# Fitting an antibody to the helices of prefoldin subunit beta

A helical surface that mixes leucines with glutamines and charged side chains poses a chemical problem: a binder must cover the greasy patches without stranding polar groups away from water. Here that surface belongs to prefoldin subunit beta from Candidatus Bathyarchaeota archaeon, and the binder is an antibody Fv. All structures and outcomes below are model predictions, not laboratory findings.

Target sequence: MSQELPLQLQEKLSRLQQLQQTLESLYIQKEQAKLEAREIESTLQELSSIDENTPVYRVTGRILIKKNKVDLINELNEQRELVKVRISAIERQETKVRERATELETDLKNALSGSRESAAA

Starting design: VH: QVQLVQSGAEVKKPGASVKVSCKASGYTFALYSIHWVRQAPGQGLEWMGYIDPYDGETKYNEKFKGKATMTSDTSASTAYMELSSLRSDDTAVYYCARRKNIGVNRSLYWGQGTTVTVSS VL: DIVMTQSPSTLSASVGDRVTITCKASQSVGLFLAWYQQKPGKAPKLLISDFGTLQSGVPSRFSGSGSGTEFTLTISSLQPDDFATYFCQQNWDDPYTFGQGTKLEIK

A model of the two together, with the target as the first chain:
């Protein structure tokens, strides 16, 4: 029969599990944003090879909207910068969550190192 | 389900190098460290080190520094361990293993092992 | 390095016996100790993770106890499938060392 953990230790382990779930979510969000950035770059590269007067269209839901090449390039550049900002924000969140997890692990190890001091406390 | 599938058995001569692969599936590869463990014939288990695929951070048991080089390729969900300047006493089964959790619980889920035989 | 010492090195037992394997650490490892089962020609299998948690799919006859420097793996009623070699591993500080193993044999 497994030994039951002290309540304070259980709370720290539960919090670490929550941080693990947060990291998994952030990683997925970051990978999705990176895919979006690559699609934008690919589209910009294709647009650079076509004539300025060649009609281009954007799919919006169930319709195609005709776009001017220059306007579409400007829109895509703006989207690229927004995606870059989003990726940077996710990376900062990942760093903060990893730092917090490290702090909790350190606190947990310190509590376990003190087990000789007072188990009854 | 979490799986770690290692490359096949290798037979090498002394002085050669070998690179063992460990392909992961069933989880987000970048988030969990990959550990390497050695088991010489009839012997116990020796922890060799780990690699964190997130940032490429490695930690080596001092016994294996200069012998082992651990790398990863996140796009292929694969970790690698290269052993250099092989000697006959490098003959062993080499396991890759994934940590159970990102943070606190460092217990391991194991690959099937790769037998490396070094014979003169 | 934290030295992990298992006892006994070999244990003979019969089906139905209660079996105890001890793992001692050269310094405190808190609750950071795991137990693995290894059968010949196979990779080790995680039985009890750090903090004494029984792994999913592992029979409830297996239990782990202890903290600090002394840990015990107990099999309450030995079954034929349980004859194997058992290893402890400390996960407190790198290098994350293993005990030398305990071979559990049919009496």
């Amino acid at each position: 029969m497994s030994q039951e953990l002290p309540l304070q230790l259980q709370e720290k382990l539960s919090r670490l599990q929550q941080l693990q779930q947060t990291l998994e979510s952030l990683y997925i969000q970051k990978e999705q944003a990176k895919l979006e950035a690559r699609e934008i770059e690919s589209t910009l590269q294709e647009l650079s090879s076509i004539d300025e007067n060649t009609p281009v269209y954007r799919v919006t839901g169930r319709i195609l909207i005709k776009k001017n090449k220059v306007d579409l390039i400007n829109e895509l550049n703006e989207q690229r910068e927004l995606v870059k900002v989003r990726i940077s924000a996710i990376e900062r969140q990942e760093t903060k969550v990893r730092e917090r997890a490290t702090e909790l692990e350190t606190d947990l190890k310190n509590a376990l190192s003190g087990s000789r001091e007072s188990a009854a406390a | 389900q979490v799986q770690l599938v290692q490359s096949g058995a290798e037979v090498k001569k002394p002085g050669a190098s070998v690179k063992v692969s460990c392909k992961a599936s069933g989880y987000t590869f970048a988030l969990y460290s990959i550990h390497w463990v050695r088991q010489a014939p009839g012997q116990g288990l020796e922890w060799m080190g780990y690699i964190d695929p997130y940032d490429g951070e490695t930690k080596y048991n001092e016994k294996f520094k200069g012998k082992a080089t651990m790398t990863s390729d996140t796009s292929a969900s694969t970790a690698y361990m290269e052993l250099s300047s092989l000697r006959s006493d490098d003959t062993a089964v080499y396991y890759c293993a994934r940590r159970k959790n990102i943070g606190v619980n460092r217990s391991l889920y194991w690959g099937q092992g790769t037998t490396v035989t070094v014979s003169s | 390095d934290i030295v992990m010492t298992q006892s006994p090195s070999t244990l003979s037992a019969s089906v139905g016996d209660r079996v105890t394997i001890t793992c001692k650490a050269s310094q405190s490892v808190g609750l950071f100790l795991a137990w693995y089962q290894q059968k010949p020609g196979k990779a080790p299998k995680l039985l009890i993770s750090d903090f004494g948690t029984l792994q999913s799919g592992v029979p409830s006859r297996f239990s782990g106890s202890g903290s600090g420097t002394e840990f015990t793996l107990t099999i309450s009623s030995l079954q034929p499938d349980d004859f194997a070699t058992y290893f402890c591993q400390q996960n407190w500080d790198d290098p994350y060392t293993f005990g030398q193993g305990t071979k559990l044999e049919i009496k």

Numbering runs sequentially along each chain. Antibody residues are marked heavy or light, and all others belong to the target. Each mutant is built on and compared with the baseline, the best design so far.

## 1. Light L31I

Q: What does light L31I do in CDR-L1?

A: It is predicted to impair binding and is dropped. The leucine rests against target L5 and L112. Isoleucine branches closer to the backbone and may fit less well, but the mutant cannot be placed reliably, so its contacts are unknown.

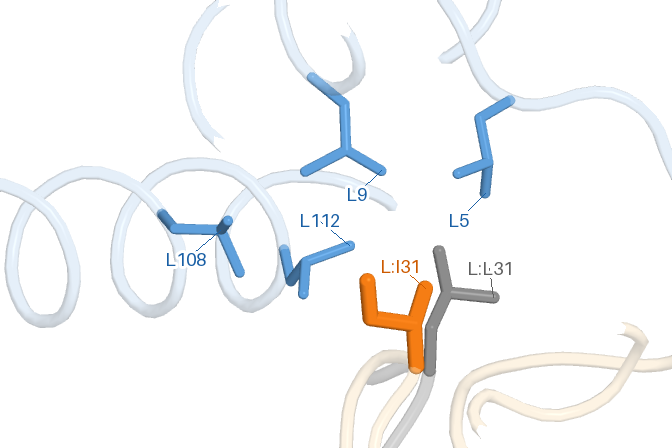
Light L31I, overlaid on the earlier design's pose, with the old side chain gray, the new one orange and target L5, L9, L108 and L112 blue. These views use one predicted model apiece and draw its polar contacts as dashes; the text follows the consensus of the predictions, so the two can differ.

## 2. Light T53K

Q: How does light T53K in CDR-L2 fare?

A: It brings a predicted gain and enters the baseline. Threonine has no lasting target contact, while the longer lysine just grazes L5 and L13. Such faint contact does not readily explain the improvement.

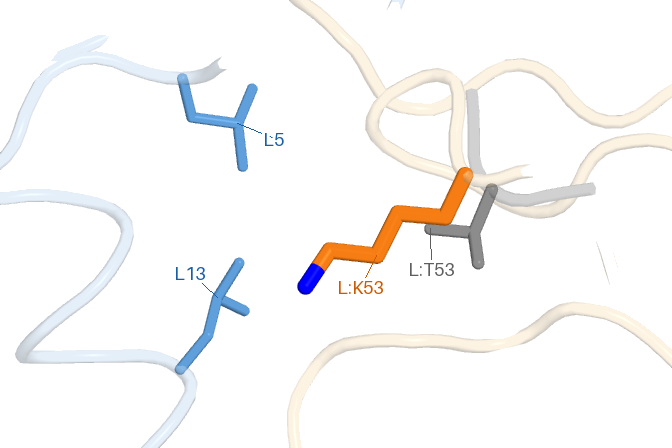
Light T53K beside target L5 and L13.

## 3. Light G30S

Q: What follows from light G30S in CDR-L1?

A: A predicted loss follows, so glycine stays. Unlike glycine, serine settles against L112, but neighboring light L31 gives up that leucine and meets Q3. The added side chain may displace a more useful contact.

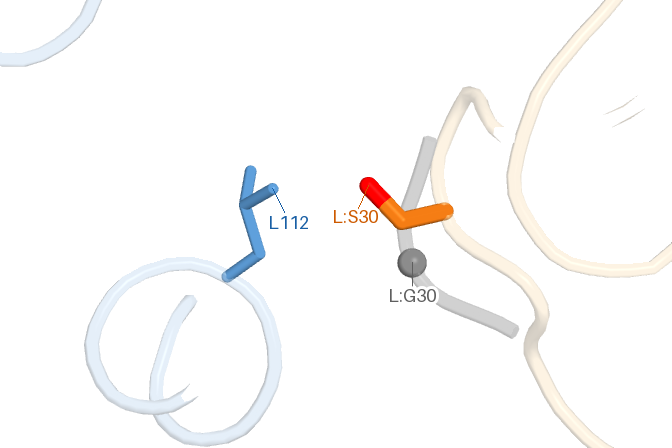
Light G30S beside target L112.

## 4. Heavy I102R + G103F

Q: How does heavy I102R + G103F in CDR-H3 compare?

A: The pair gives a large predicted gain and is carried forward. Arginine preserves isoleucine's backbone hydrogen bond to Q20 and its contacts with Q20 and L23, despite lying near the similarly charged R98. Where glycine only brushes L16 and E105, phenylalanine lies against L19, Q20 and A101. A ring covering this largely nonpolar patch is a plausible benefit, but neither replacement is tested alone.

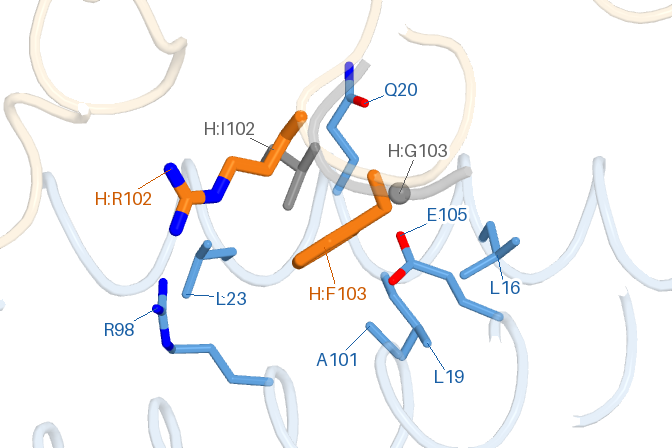
Heavy I102R + G103F among target L16, L19, Q20, L23, R98, A101 and E105.

## 5. Light G30A + G52A

Q: What happens when light G30A + G52A adds two methyl groups?

A: The predicted loss is large, and both glycines remain. Light A30 meets L112 while light L31 loses it, echoing the serine mutant, and light F32 loses K109. Light position 52 has no stable target contact either way. Crowding or reduced backbone freedom could be responsible, at either position.

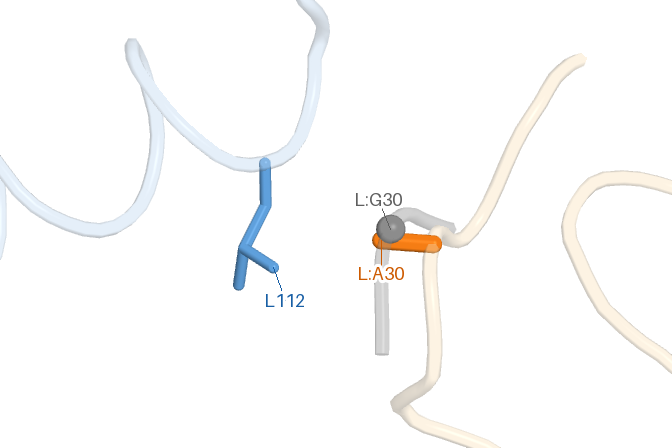
Light G30A beside target L112.

## 6. Light F51Y

Q: What is the effect of light F51Y in CDR-L2?

A: Predicted binding is essentially unchanged, and the baseline stands. Both rings contact L5 and L13, though tyrosine loses target L108. New contacts elsewhere, heavy Y54 with Y27 and heavy F103 with L16, may compensate.

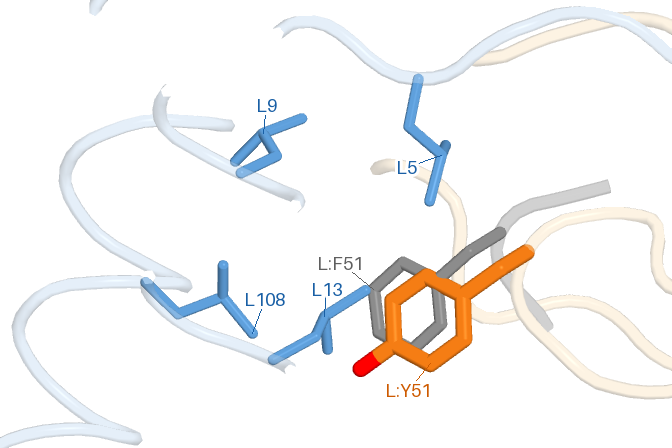
Light F51Y with target L5, L9, L13 and L108.

## 7. Heavy L108F

Q: How does the design respond to heavy L108F in CDR-H3?

A: The replacement is predicted to impair binding and is not kept. Neither side chain consistently reaches the target. Heavy Y32 stops resting against Q20, but that also happens in the neutral light F51Y mutant, so the contacts leave this loss unexplained.

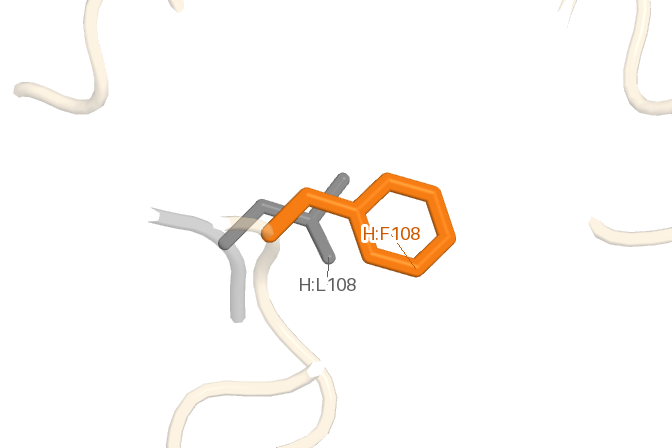
Heavy L108F, with no target residue close enough to draw.

## 8. Heavy R102F + light L54Y

Q: What comes of heavy R102F + light L54Y?

A: Predicted binding stays about level, and neither is adopted. Phenylalanine keeps Q20 and L23, adds E24 and removes the positive charge near R98, while light Y54 reaches M1 from a previously unengaged position. However, Q20 loses its hydrogen bonds to heavy Y32 and the backbone of heavy position 102. These effects may cancel.

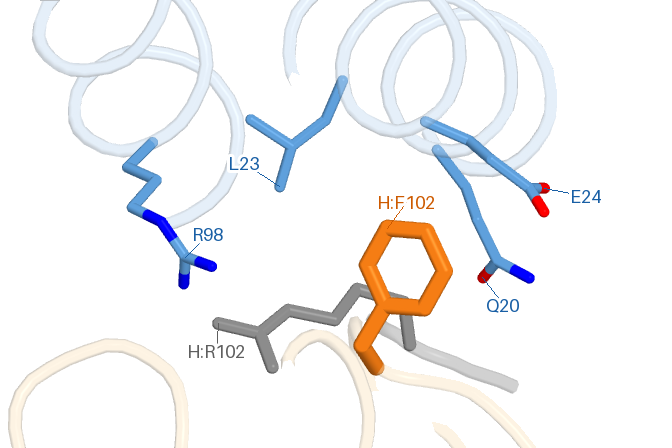
Heavy R102F with target Q20, L23, E24 and R98.

## 9. Heavy T28N

Q: What does heavy T28N do in CDR-H1?

A: The result is a predicted loss, so threonine stays. Asparagine retains the contact with Y27 and adds a hydrogen bond to E24, while heavy D52 gains a salt bridge to R98. These additions do not explain the loss, though polar pairings generally must repay the cost of shedding water.

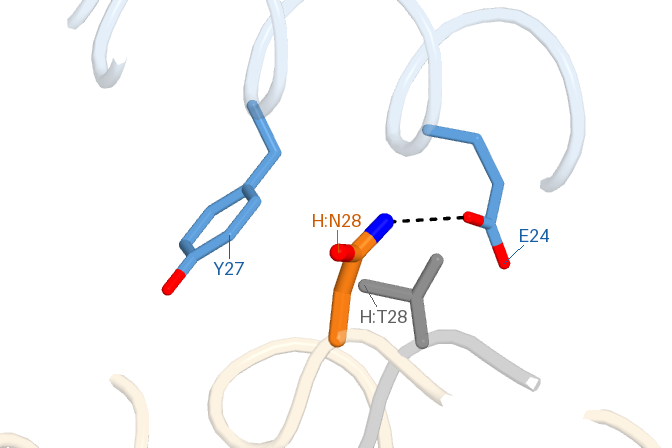
Heavy T28N beside target E24 and Y27.

## 10. Heavy L31T

Q: How does heavy L31T in CDR-H1 fare?

A: It is predicted to impair binding greatly and is discarded. Threonine still touches leucine's partners, L23, E24 and Y27, and adds a backbone hydrogen bond to Q20. Yet heavy Y32 and heavy R102 lose their hydrogen bonds to Q20, and heavy R102 leaves L23. The shorter, more polar side chain probably covers this patch less well and unsettles its neighbors.

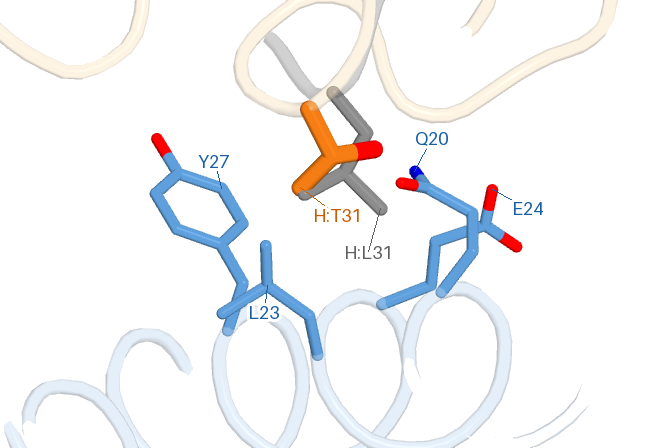
Heavy L31T with target Q20, L23, E24 and Y27.

## 11. Heavy R102P + light W92F

Q: What happens when heavy R102P + light W92F alters both CDR3 loops?

A: A predicted loss leaves the baseline in place. Proline touches Q20 but lacks arginine's backbone hydrogen bond and L23 contact. Light F92 keeps tryptophan's contact and backbone hydrogen bond with K109, but the smaller ring misses L112 and S113. Reduced coverage at either site could account for the result.

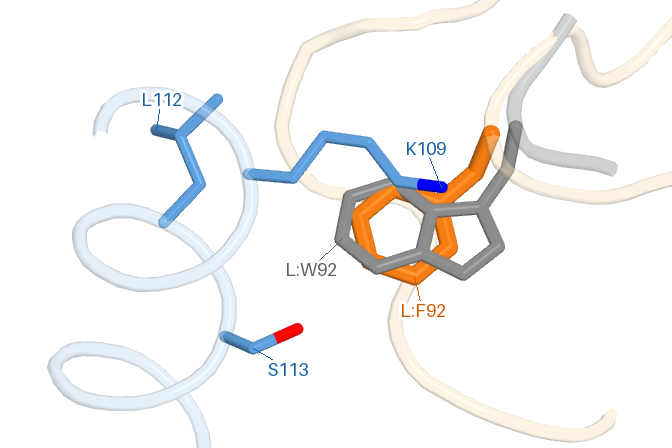
Light W92F with target K109, L112 and S113.

## 12. Heavy L31R + F103W

Q: How does heavy L31R + F103W compare?

A: This mutant shows a large predicted loss and is set aside. Arginine forms a salt bridge with E24 but gives up leucine's contacts with L23 and Y27. Tryptophan keeps Q20 and A101 and trades L19 for L16, L23 and E105, while heavy Y32 loses Q20. Lost nonpolar cover, excess bulk or both may be responsible.

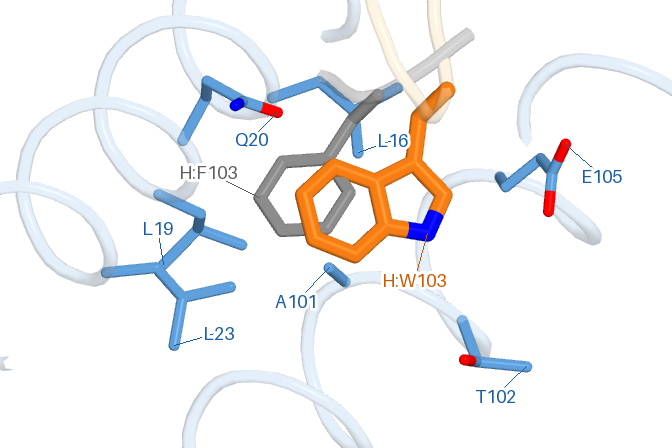
Heavy F103W among target L16, L19, Q20, L23, A101 and E105.

## 13. Heavy V104R

Q: What is the effect of heavy V104R in CDR-H3?

A: It is predicted to impair binding severely, so valine remains. Valine nestles against L13, L16 and E105, whereas arginine merely skims Q17 and forms no salt bridge with E105. Heavy Y32 also loses its hydrogen bond to Q20. A long, charged side chain seems ill suited to this leucine-lined spot.

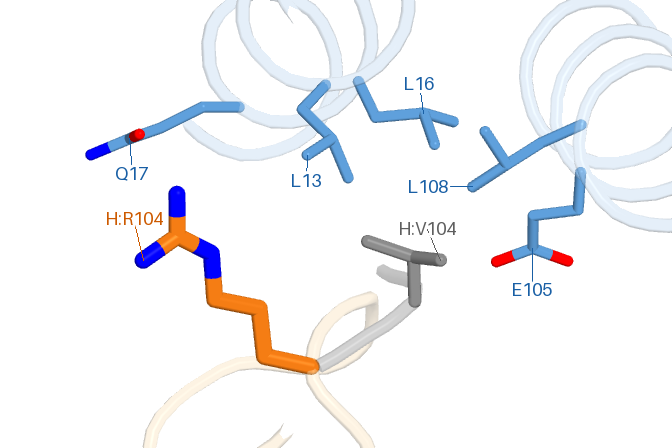
Heavy V104R with target L13, L16, Q17, E105 and L108.

## 14. Heavy N101E

Q: What follows from heavy N101E in CDR-H3?

A: It is predicted to improve binding and joins the baseline. Asparagine and glutamate both make only glancing contact with Q17 and Q20. The added charge might influence the loop itself, but the contacts offer no explanation.

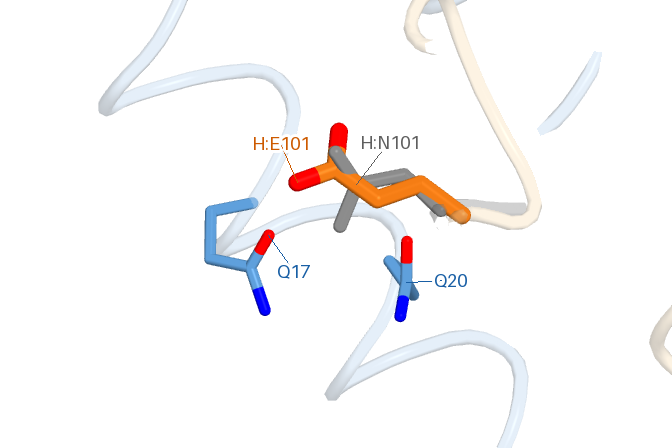
Heavy N101E beside target Q17 and Q20.

## What this target wants

The best design carries light T53K + heavy N101E + heavy I102R + heavy G103F, with a confidently modelled interface and a large predicted gain over the start.

Final design: VH: QVQLVQSGAEVKKPGASVKVSCKASGYTFALYSIHWVRQAPGQGLEWMGYIDPYDGETKYNEKFKGKATMTSDTSASTAYMELSSLRSDDTAVYYCARRKERFVNRSLYWGQGTTVTVSS VL: DIVMTQSPSTLSASVGDRVTITCKASQSVGLFLAWYQQKPGKAPKLLISDFGKLQSGVPSRFSGSGSGTEFTLTISSLQPDDFATYFCQQNWDDPYTFGQGTKLEIK

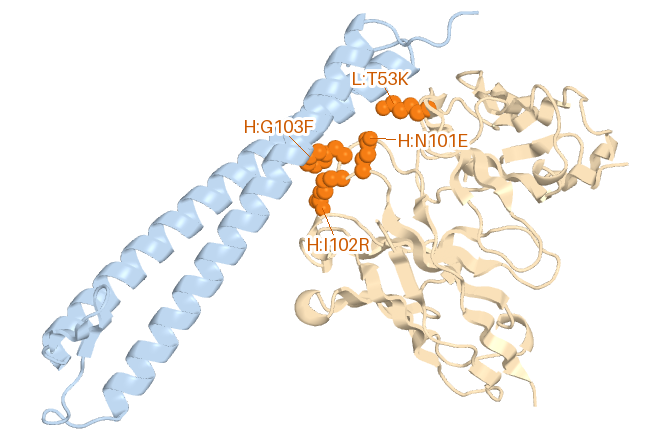
The final complex, with the target pale blue, the binder pale orange and side chains that differ from the start as orange spheres.

The predictions favor nonpolar cover for the target's leucines. Heavy L31 covers L23 and Y27, heavy F103 spans L16, L19 and A101, and compact heavy V104 sits against L16 and E105. Light L31 and the rings of light F32, light F51 and light W92 together cover target L5, L13, L108 and L112, with tyrosine tolerated at light position 51.

Polar partners complete the modelled interface: heavy Y32 and the heavy R102 backbone hydrogen-bond to Q20, heavy T28 to E24 and heavy Y54 to E94, while heavy D55 pairs with R98. At the margins, lysine at light position 53 and glutamate at heavy position 101 are favored for unclear reasons.

The predictions disfavor polar replacements for heavy L31 or heavy V104, added side chains at light G30, and light L31I, heavy T28N and heavy L108F. They also caution against chasing a new hydrogen bond or salt bridge at the expense of existing nonpolar contacts.